The antibody Fv studied here covers a patch of strands and loops on the PanD regulatory factor of Escherichia coli. The strands offer a tryptophan and acidic glutamates, the loops present an aspartate and a glutamine, and a helix adds an arginine.

Target sequence: MKLTIIRLEKFSDQDRIDLQKIWPEYSPSSLQVDDNHRIYAARFNERLLAAVRVTLSGTEGALDSLRVREVTRRRGVGQYLLEEVLRNNPGVSCWWMADAGVEDRGVMTAFMQALGFTAQQGGWEKC

Starting Fv: VH: QVQLVQSGAEVKKPGSSVKVSCKASGGTLTNYVNHWVRQAPGQGLEWMGGITTSTGSADYNQRFKGRVTITADESTSTAYMELSSLRSEDTAVYYCARMNILNPFKLTMDYWGQGTLVTVSS VL: DIVMTQTPLSLSVTPGQPASISCRSSQSSKKGKLTRRLHWYLQKPGQSPQLLIYFASKRASGVPDRFSGSGSGTDFTLKISRVEAEDVGVYYCMQNLQLPYTFGQGTKLEIK

The two are predicted to dock like this:
């Protein structure tokens, strides 16, 4: 089975279960989803392993709540998720990833730098 | 509306330390960088550093060479700036300001405290 | 450090006249990114600084449309189409592209 990055526009019953495991702090029904508020997820064997929220405004994009499920052992799921988000939004010239809810800023910085982001106060930026 | 309320003016001797507080009323510090900016009398603005309050990660202007320590207490919605080894040229108004890191389409200091005058004199 | 140089350092303006303030960056290595990281602040007499323009050209909430920002690369301009008495104060450009964040020297605007 193949790891696939998808944009979630509607949530199946299984998607809601998986999202609750990814983001225990959010109710799936409270998540805003429209053309400028998007959710991208990594799917493997019909299950969501990771998710990130995307907010778009003109040529600018923001990422927040990047989370990979603790039970997965697949390396690079988070990297692949973000690479595909950037690739699927080519009209965005500047990206911001907020340092909100990040457990280890040093680890996250190395991760974001490998994706071409630069550390800033309060987050990471790629323009 | 959210207000940043700073501690009162202080008079200090050279060589001592000062700790200025900045409390966010009507909100949280969780998704913000709390910045510190100072202004010597008749002079311009100088960025000192900032802290991402949810993670405790701080960055500093190296001009202060480790004399500045910035901290935050999320439970009280209060950020702190401590400046040590005070000199007369540290006499200034010290401002706190915050940047919403979940609003990527502004990413600058949009709310400021009232300022705290610190006077360093022999 | 990125040095932000403002000109002029002082303006005296008759009410209703336009005003223009220049801000130039010493940026030597960062191509074209400063537009998104260049901001203008106004410090009115006796007050804290307040955000006026962000991302070089976007007005902060509540800022009148007589204020406009422009520029790219290393050269940026703040314009006031018709100066009013309430516009008195010191105007600062600021960059948060690269640590340490830095302000211009400030431009004092006064009414004649």
């Amino acid at each position: 089975m193949k790891l696939t990055i998808i944009r979630l526009e509607k949530f199946s019953d299984q998607d809601r279960i998986d999202l609750q495991k990814i983001w225990p702090e959010y109710s799936p029904s409270s998540l805003q989803v429209d053309d400028n508020h998007r959710i991208y997820a990594a799917r493997f064997n019909e299950r969501l392993l990771a998710a990130v929220r995307v907010t778009l405004s003109g040529t600018e994009g923001a990422l927040d709540s990047l989370r990979v499920r603790e039970v997965t052992r697949r390396r690079g799921v988070g990297q692949y998720l973000l690479e595909e988000v950037l690739r699927n939004n080519p009209g965005v010239s500047c990206w911001w990833m907020a340092d909100a809810g990040v457990e280890d800023r040093g680890v996250m910085t190395a991760f974001m730098q490998a994706l071409g982001f630069t550390a800033q106060q309060g987050g990471w930026e790629k323009c | 509306q959210v207000q940043l309320v700073q501690s009162g003016a202080e008079v200090k001797k050279p060589g001592s330390s000062v700790k200025v507080s900045c409390k966010a009323s009507g909100g949280t510090l969780t998704n913000y960088v709390n910045h510190w900016v100072r202004q010597a009398p008749g002079q311009g603005l100088e960025w000192m550093g900032g802290i991402t309050t949810s993670t405790g990660s701080a960055d500093y202007n190296q001009r202060f060479k480790g004399r500045v320590t910035i901290t935050a207490d999320e439970s009280t919605s209060t950020a702190y700036m401590e400046l040590s080894s005070l000199r007369s040229e540290d006499t200034a108004v010290y401002y706190c300001a915050r940047m919403n890191i979940l609003n990527p389409f502004k990413l600058t200091m949009d709310y400021w405290g009232q300022g705290t005058l610190v006077t360093v004199s022999s | 450090d990125i040095v932000m140089t403002q000109t002029p350092l002082s303006l005296s303006v008759t009410p209703g006249q336009p005003a223009s303030i220049s801000c130039r960056s010493s940026q030597s290595s960062k191509k074209g990114k400063l537009t998104r990281r260049l901001h203008w602040y106004l410090q009115k007499p006796g007050q804290s600084p307040q955000l006026l323009i962000y991302f070089a050209s976007k007005r902060a909430s509540g800022v009148p449309d007589r204020f406009s920002g422009s520029g790219s690369g290393t050269d940026f301009t703040l314009k006031i189409s018709r100066v009013e008495a309430e516009d008195v104060g010191v105007y600062y450009c600021m960059q948060n592209l690269q640590l340490p964040y830095t302000f211009g020297q400030g431009t004092k605007l006064e009414i004649k």

All structures and binding outcomes below come from computation, and none has been measured. Binder residues are marked HC for the heavy chain or LC for the light chain, and are numbered sequentially along each chain.

In the starting model, the third HC loop lies against target W96, and the second reaches target D99 and R105. Both chains surround target Q121, while LC arginines pair with target E60 and E125. Each mutant is made from the best design so far, called the reference, and compared with it.

What does HC T52N do in the second HC loop?

Prediction: Affinity is about the same. Threonine rests against target D99, whereas asparagine hydrogen bonds to it. Other contacts come and go, including a lost bond from HC S54 to the backbone of target D99, so gains and losses may cancel. The starting design remains the reference.

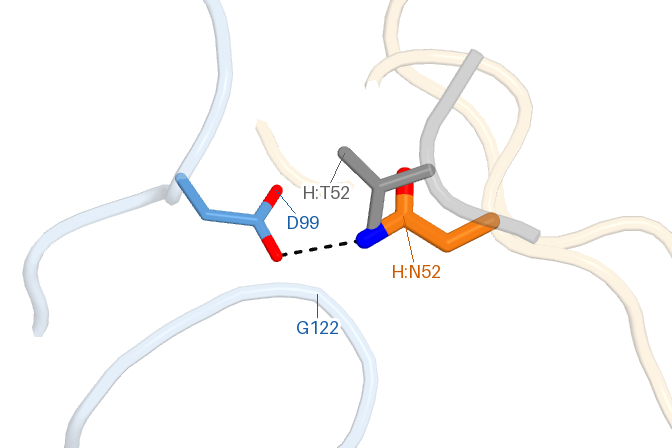
HC T52N beside target D99 and G122, with the old side chain in gray, the new one in orange and target residues in blue. Dashes in these pictures mark polar contacts in a single prediction; the text goes by what most predictions agree on, which may be fewer bonds.

How does HC L107W fare in the third HC loop?

Prediction: Predicted affinity is lower, and leucine stays. HC L107 lies against target W96, but the mutant cannot be placed reliably on the target. An indole ring may be too bulky for a space that leucine already fills.

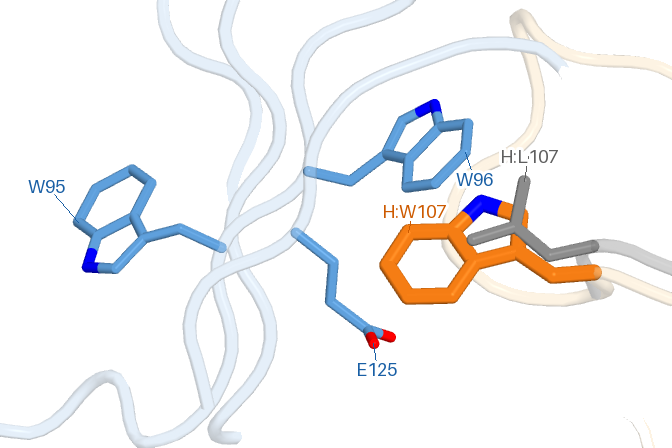
HC L107W with target W95, W96 and E125.

What follows from HC T55N/F105N/L107I?

Prediction: This mutant has lower predicted affinity and is dropped. In the reference, HC T55 grazes target D99 and V102, HC F105 covers target T55, L56, S57 and E60, and HC L107 meets target W96. No dependable arrangement emerges for the mutant. Losing an aromatic face or shifting the branch of an aliphatic side chain could spoil the packing, but the effects cannot be separated.

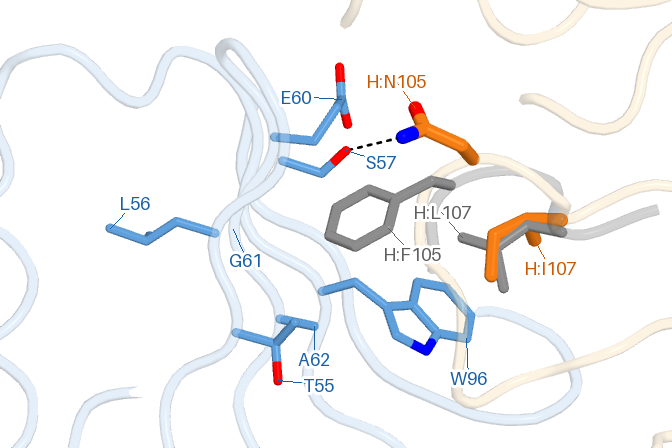
HC F105N/L107I with target residues including T55, S57, E60 and W96.

And HC L29I together with LC S29D/N96G?

Prediction: Affinity comes out lower, so the reference stands. Neither residue 29 has a lasting target contact, and LC N96, in the third LC loop, only brushes target Q120. The mutant's placement is uncertain, and contacts do not explain the loss. Altered loop shape or flexibility is one possibility.

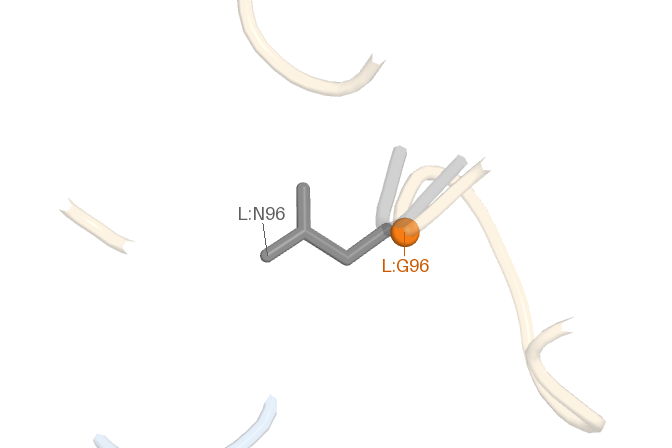
LC N96G, with no target residue near enough to be drawn.

What happens with HC G50Y/I51Q/F105H?

Prediction: The combination lowers predicted affinity and is set aside. The backbone of HC G50 hydrogen bonds to target Q121, which HC I51 just reaches, and the mutant has no trustworthy bound structure. Tyrosine might crowd the glutamine, while histidine offers the patch around target S57 a smaller, more polar ring than phenylalanine. Any of the replacements could be responsible.

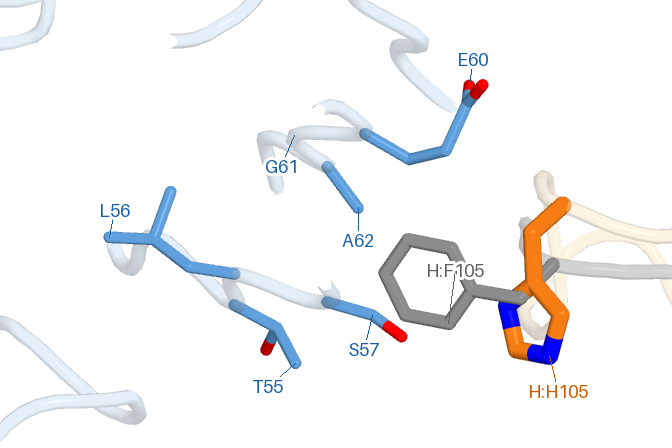
HC F105H with target residues including T55, L56, S57 and E60.

What is the effect of LC R36M in the first LC loop?

Prediction: With methionine, predicted affinity is lower. LC R36 forms salt bridges with target E60 and E125 and leans on target C94 and C127. The mutant finds no convincing position. Methionine keeps a long, flexible chain without the charge, which suggests that this acidic patch needs a positive partner. Arginine is kept.

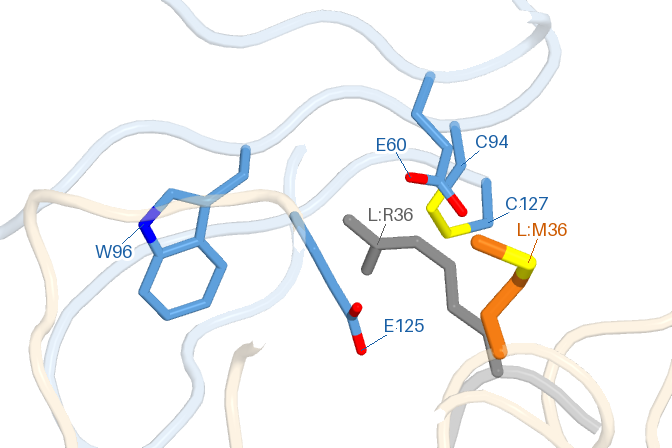
LC R36M among target E60, C94, W96, E125 and C127.

How does HC S54A/T55S with LC K58R compare?

Prediction: Predicted affinity is higher, and this mutant becomes the reference. At HC 54, serine's hydrogen bond to the backbone of target D99 gives way to alanine packing against target A100. HC S55 hydrogen bonds to target D99, which threonine hardly reached. In the second LC loop, R58 makes a salt bridge with target E60, where lysine had no stable contact, and HC T52 also gains packing against target G122. A methyl beside alanine, a hydroxyl beside aspartate and a cation beside glutamate all make chemical sense, but none can take the credit alone.

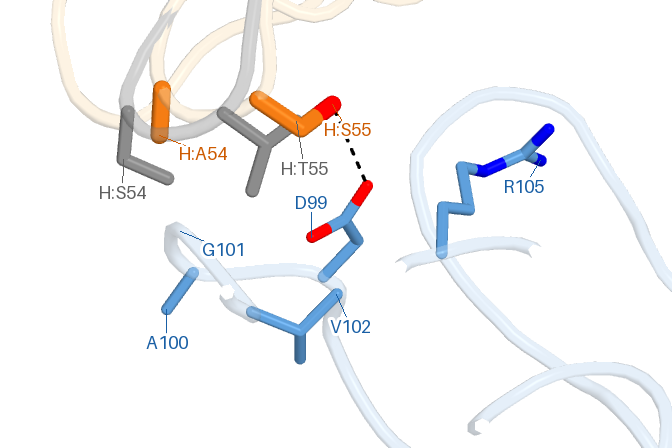
HC S54A/T55S beside target D99, A100, G101, V102 and R105.

What comes of HC T52Q/S55H/F105R?

Prediction: Affinity is lower than for the reference, which is retained. HC Q52 keeps a hydrogen bond to the backbone of target G122 but trades packing on target D99 for Q121. HC H55 bonds to target R105 as well as D99, and HC R105 gains a salt bridge with target E60 while leaving target T55. Meanwhile HC P104 and LC R36 lose packing against target A62 and E60, respectively. The new polar contacts may not repay the cost of shedding water and disturbing neighbours.

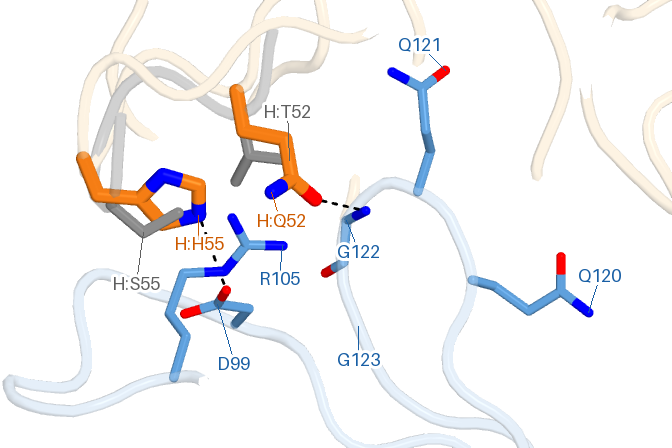
HC T52Q/S55H with target residues including D99, R105, Q121 and G122.

Where does LC K33R leave the design?

Prediction: Predicted affinity is essentially unchanged, and lysine stays. Either side chain reaches from the first LC loop to rest against target C127, so the contact appears indifferent to which long, basic residue supplies it.

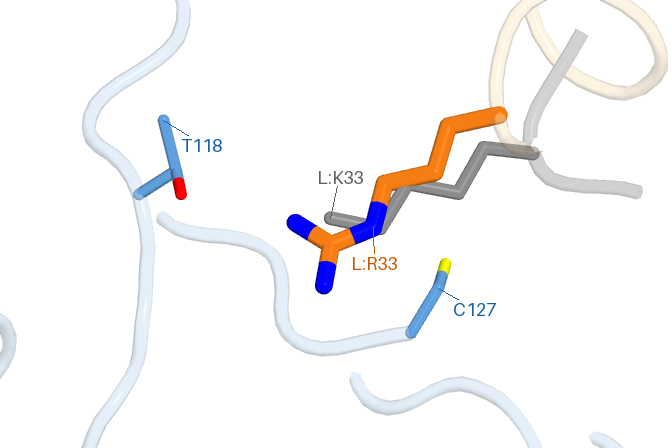
LC K33R with target T118 and C127.

What about HC T53P/A54S combined with LC S29G?

Prediction: These replacements give lower predicted affinity and are not kept. HC S54 regains its bond to the backbone of target D99 in place of alanine's contact with target A100. HC 53 and LC 29 stay clear of the target, yet HC T52 loses its hold on target G122 and LC R36 its packing against target E60. Proline may distort the second HC loop, although its effect is not isolated.

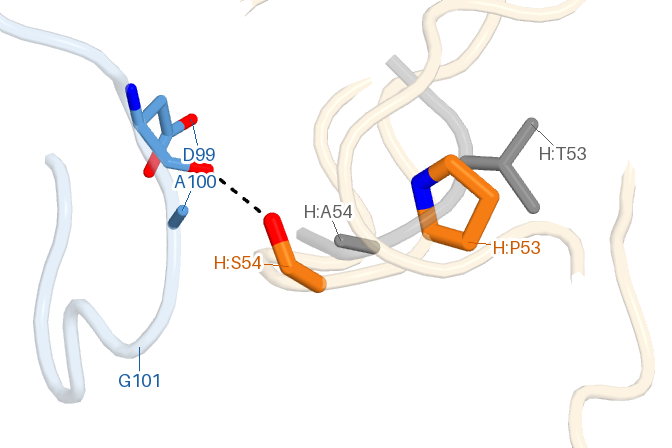
HC T53P/A54S beside target D99, A100 and G101.

How does the interface respond to HC M99L?

Prediction: Affinity holds about level, and the reference is unchanged. Methionine, at the base of the third HC loop, only skims target Q121, and leucine has no persistent contact. HC W47 gains packing against target Q121, and LC F55 against target E60. Methionine's marginal contact seems either unimportant or easily compensated.

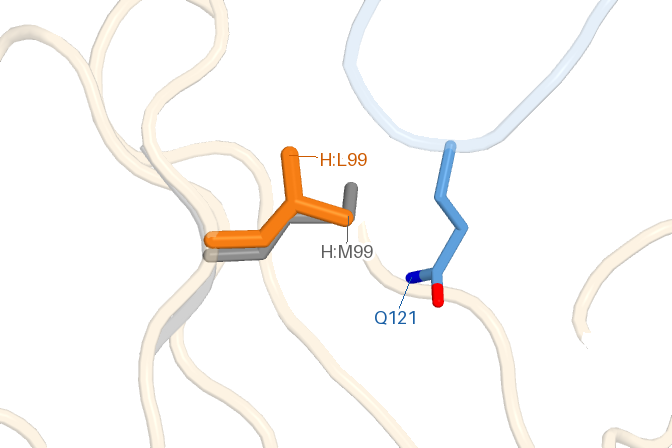
HC M99L near target Q121.

What results from HC N34I/L102M with LC K33R?

Prediction: There is little change in predicted affinity, so none is carried forward. HC 34 stays off the target. HC L102 lightly touches target A98 and A100, whereas methionine settles against target D64. That gain may be offset, since LC 33 leaves target C127, LC R36 loses packing against target E60, and the backbone of LC L97 loses its bond to target Q120.

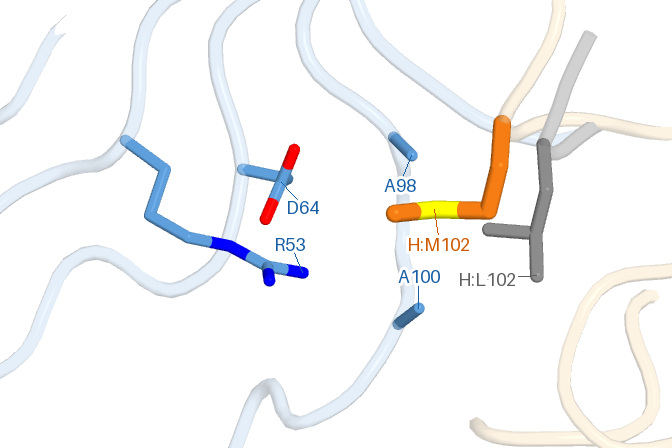
HC L102M with target R53, D64, A98 and A100.

How does HC T30R/T108A with LC A60F turn out?

Prediction: Higher predicted affinity makes this the new reference. In the first HC loop, R30 just reaches target A100, where threonine had no regular contact. HC 108 in the third HC loop and LC 60 in the second LC loop do not engage the target before or after. The contacts do not explain the gain, and an indirect effect on loop shape is only a guess.

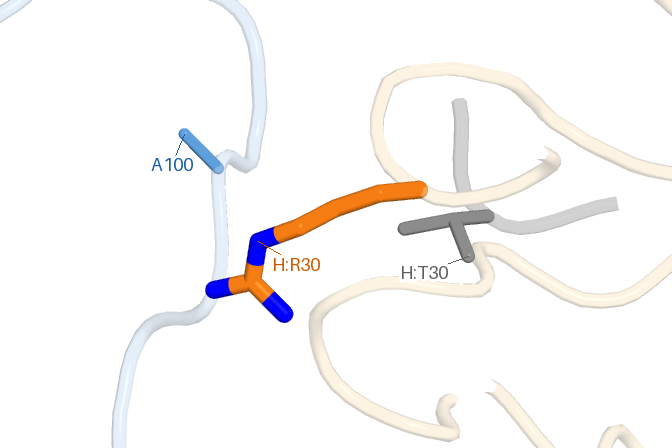
HC T30R near target A100.

What does HC T28N bring to the first HC loop?

Prediction: Affinity is much as before, and threonine remains. Neither residue holds a contact with the target, as fits a tolerant position outside the interface. LC K31 picks up packing against target T118 without evident benefit.

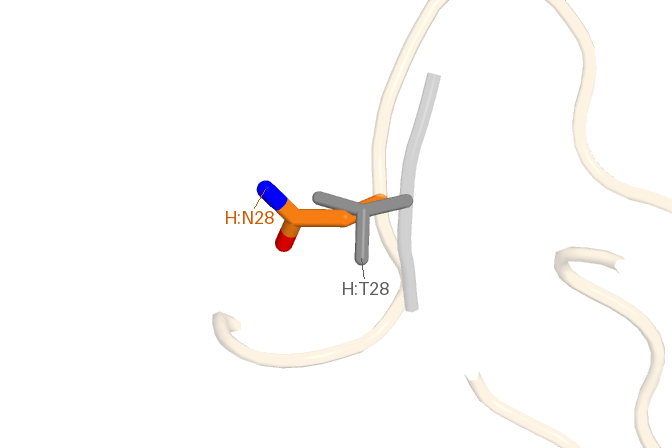
HC T28N, with no target residue close enough to show.

And what of HC L29I with LC K33N/T35S?

Prediction: The mutant roughly matches the reference in predicted affinity and does not displace it. None of these first-loop positions has a sustained target contact in either design. Elsewhere, HC D59 gains a bond to target Q121, and LC K31 meets target T118 and the backbone of A119. Since HC L29I is tolerated here, the earlier loss may owe more to LC S29D/N96G, though the backgrounds differ.

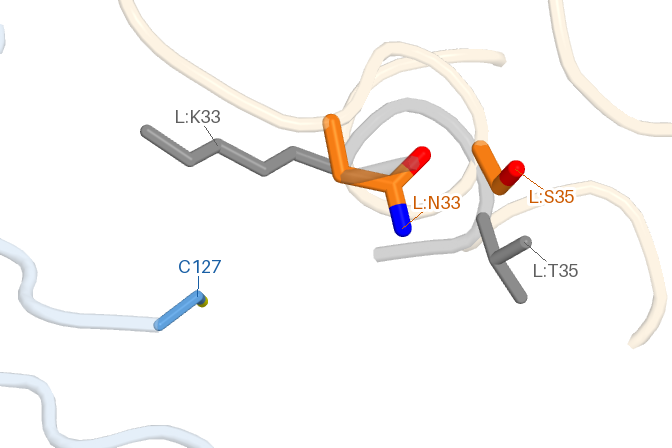
LC K33N/T35S near target C127.

What happens when the replacement is HC L107M?

Prediction: Predicted affinity is lower, so leucine is retained. Both side chains lie against target W96, while a hydrogen bond from HC S57 to target R105 disappears elsewhere. Taken with the tryptophan result, this suggests that leucine's compact, branched shape matters in addition to its hydrophobicity.

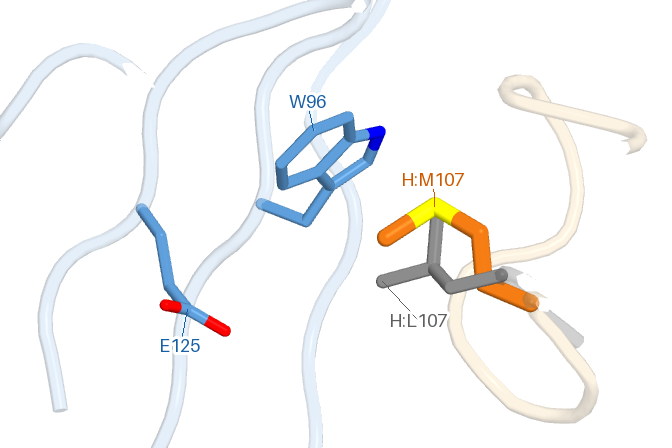
HC L107M with target W96 and E125.

How does LC R58H fare?

Prediction: No clear shift in affinity appears, and the reference keeps arginine. Histidine gives up the salt bridge with target E60, while LC K33 gains a bond to the backbone of target C127. The bridge therefore seems dispensable, perhaps because LC R36 already pairs with that glutamate.

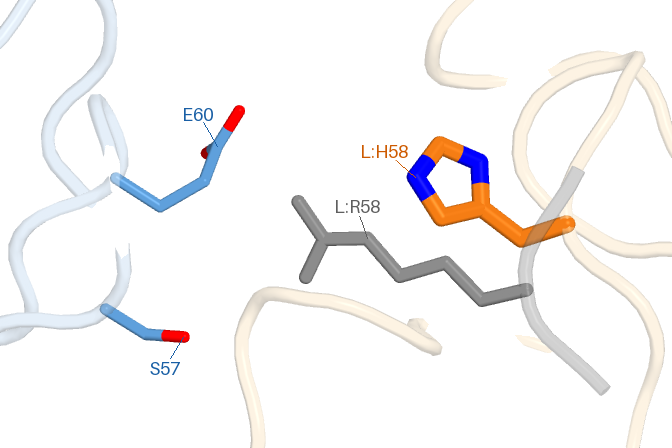
LC R58H beside target S57 and E60.

What does HC W47Y do in the framework?

Prediction: Predicted affinity is slightly higher, and the mutant becomes the reference. Tryptophan scarcely meets target Q121, whereas tyrosine hydrogen bonds to it. HC H35 and LC Y101 also gain bonds to this glutamine as the backbone of HC G50 lets go, so its amide may be better satisfied. The bond from HC S57 to target R105 is lost here too, making it a doubtful explanation for the HC L107M result.

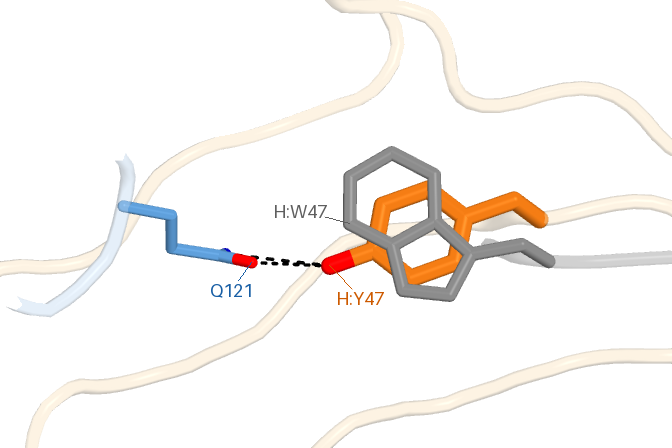
HC W47Y beside target Q121.

The best design overall carries HC T30R/W47Y/S54A/T55S/T108A and LC K58R/A60F. Its predicted affinity is far higher than that of the starting Fv, and its interface is modelled with moderate confidence.

Final Fv: VH: QVQLVQSGAEVKKPGSSVKVSCKASGGTLRNYVNHWVRQAPGQGLEYMGGITTASGSADYNQRFKGRVTITADESTSTAYMELSSLRSEDTAVYYCARMNILNPFKLAMDYWGQGTLVTVSS VL: DIVMTQTPLSLSVTPGQPASISCRSSQSSKKGKLTRRLHWYLQKPGQSPQLLIYFASRRFSGVPDRFSGSGSGTDFTLKISRVEAEDVGVYYCMQNLQLPYTFGQGTKLEIK

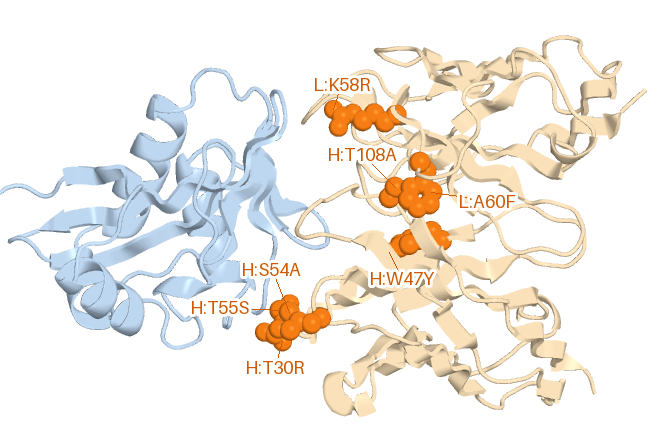
The whole final complex, with the target in pale blue, the binder in pale orange and side chains that differ from the start as orange spheres.

What, then, does this target want from a binder? The predictions favor well-fitted hydrophobic side chains around target W96, supplied by HC I101, F105 and L107, with leucine preferred to tryptophan or methionine at HC 107. They favor positive charge facing target E60 and E125, above all at LC R36. LC R37 also pairs with target E125, while arginine at LC 58 appears optional.

Around target Q121, the predictions favor hydrogen-bonding partners such as HC H35, HC Y47 and LC Y101. Along target D99 to G101, the best design uses the small side chains of HC T52, A54 and S55, with HC D59 pairing with target R105 nearby, although their separate contributions are unresolved.

The clearest things to avoid are removing the charge at LC 36 and reshaping HC L107. Polar replacements for HC F105, bulk at HC 50 and proline at HC 53 also deserve caution, though each accompanies lower predicted affinity only in combination with other changes. An added hydrogen bond or salt bridge does not by itself ensure higher predicted affinity, so each should be weighed against the contacts it displaces.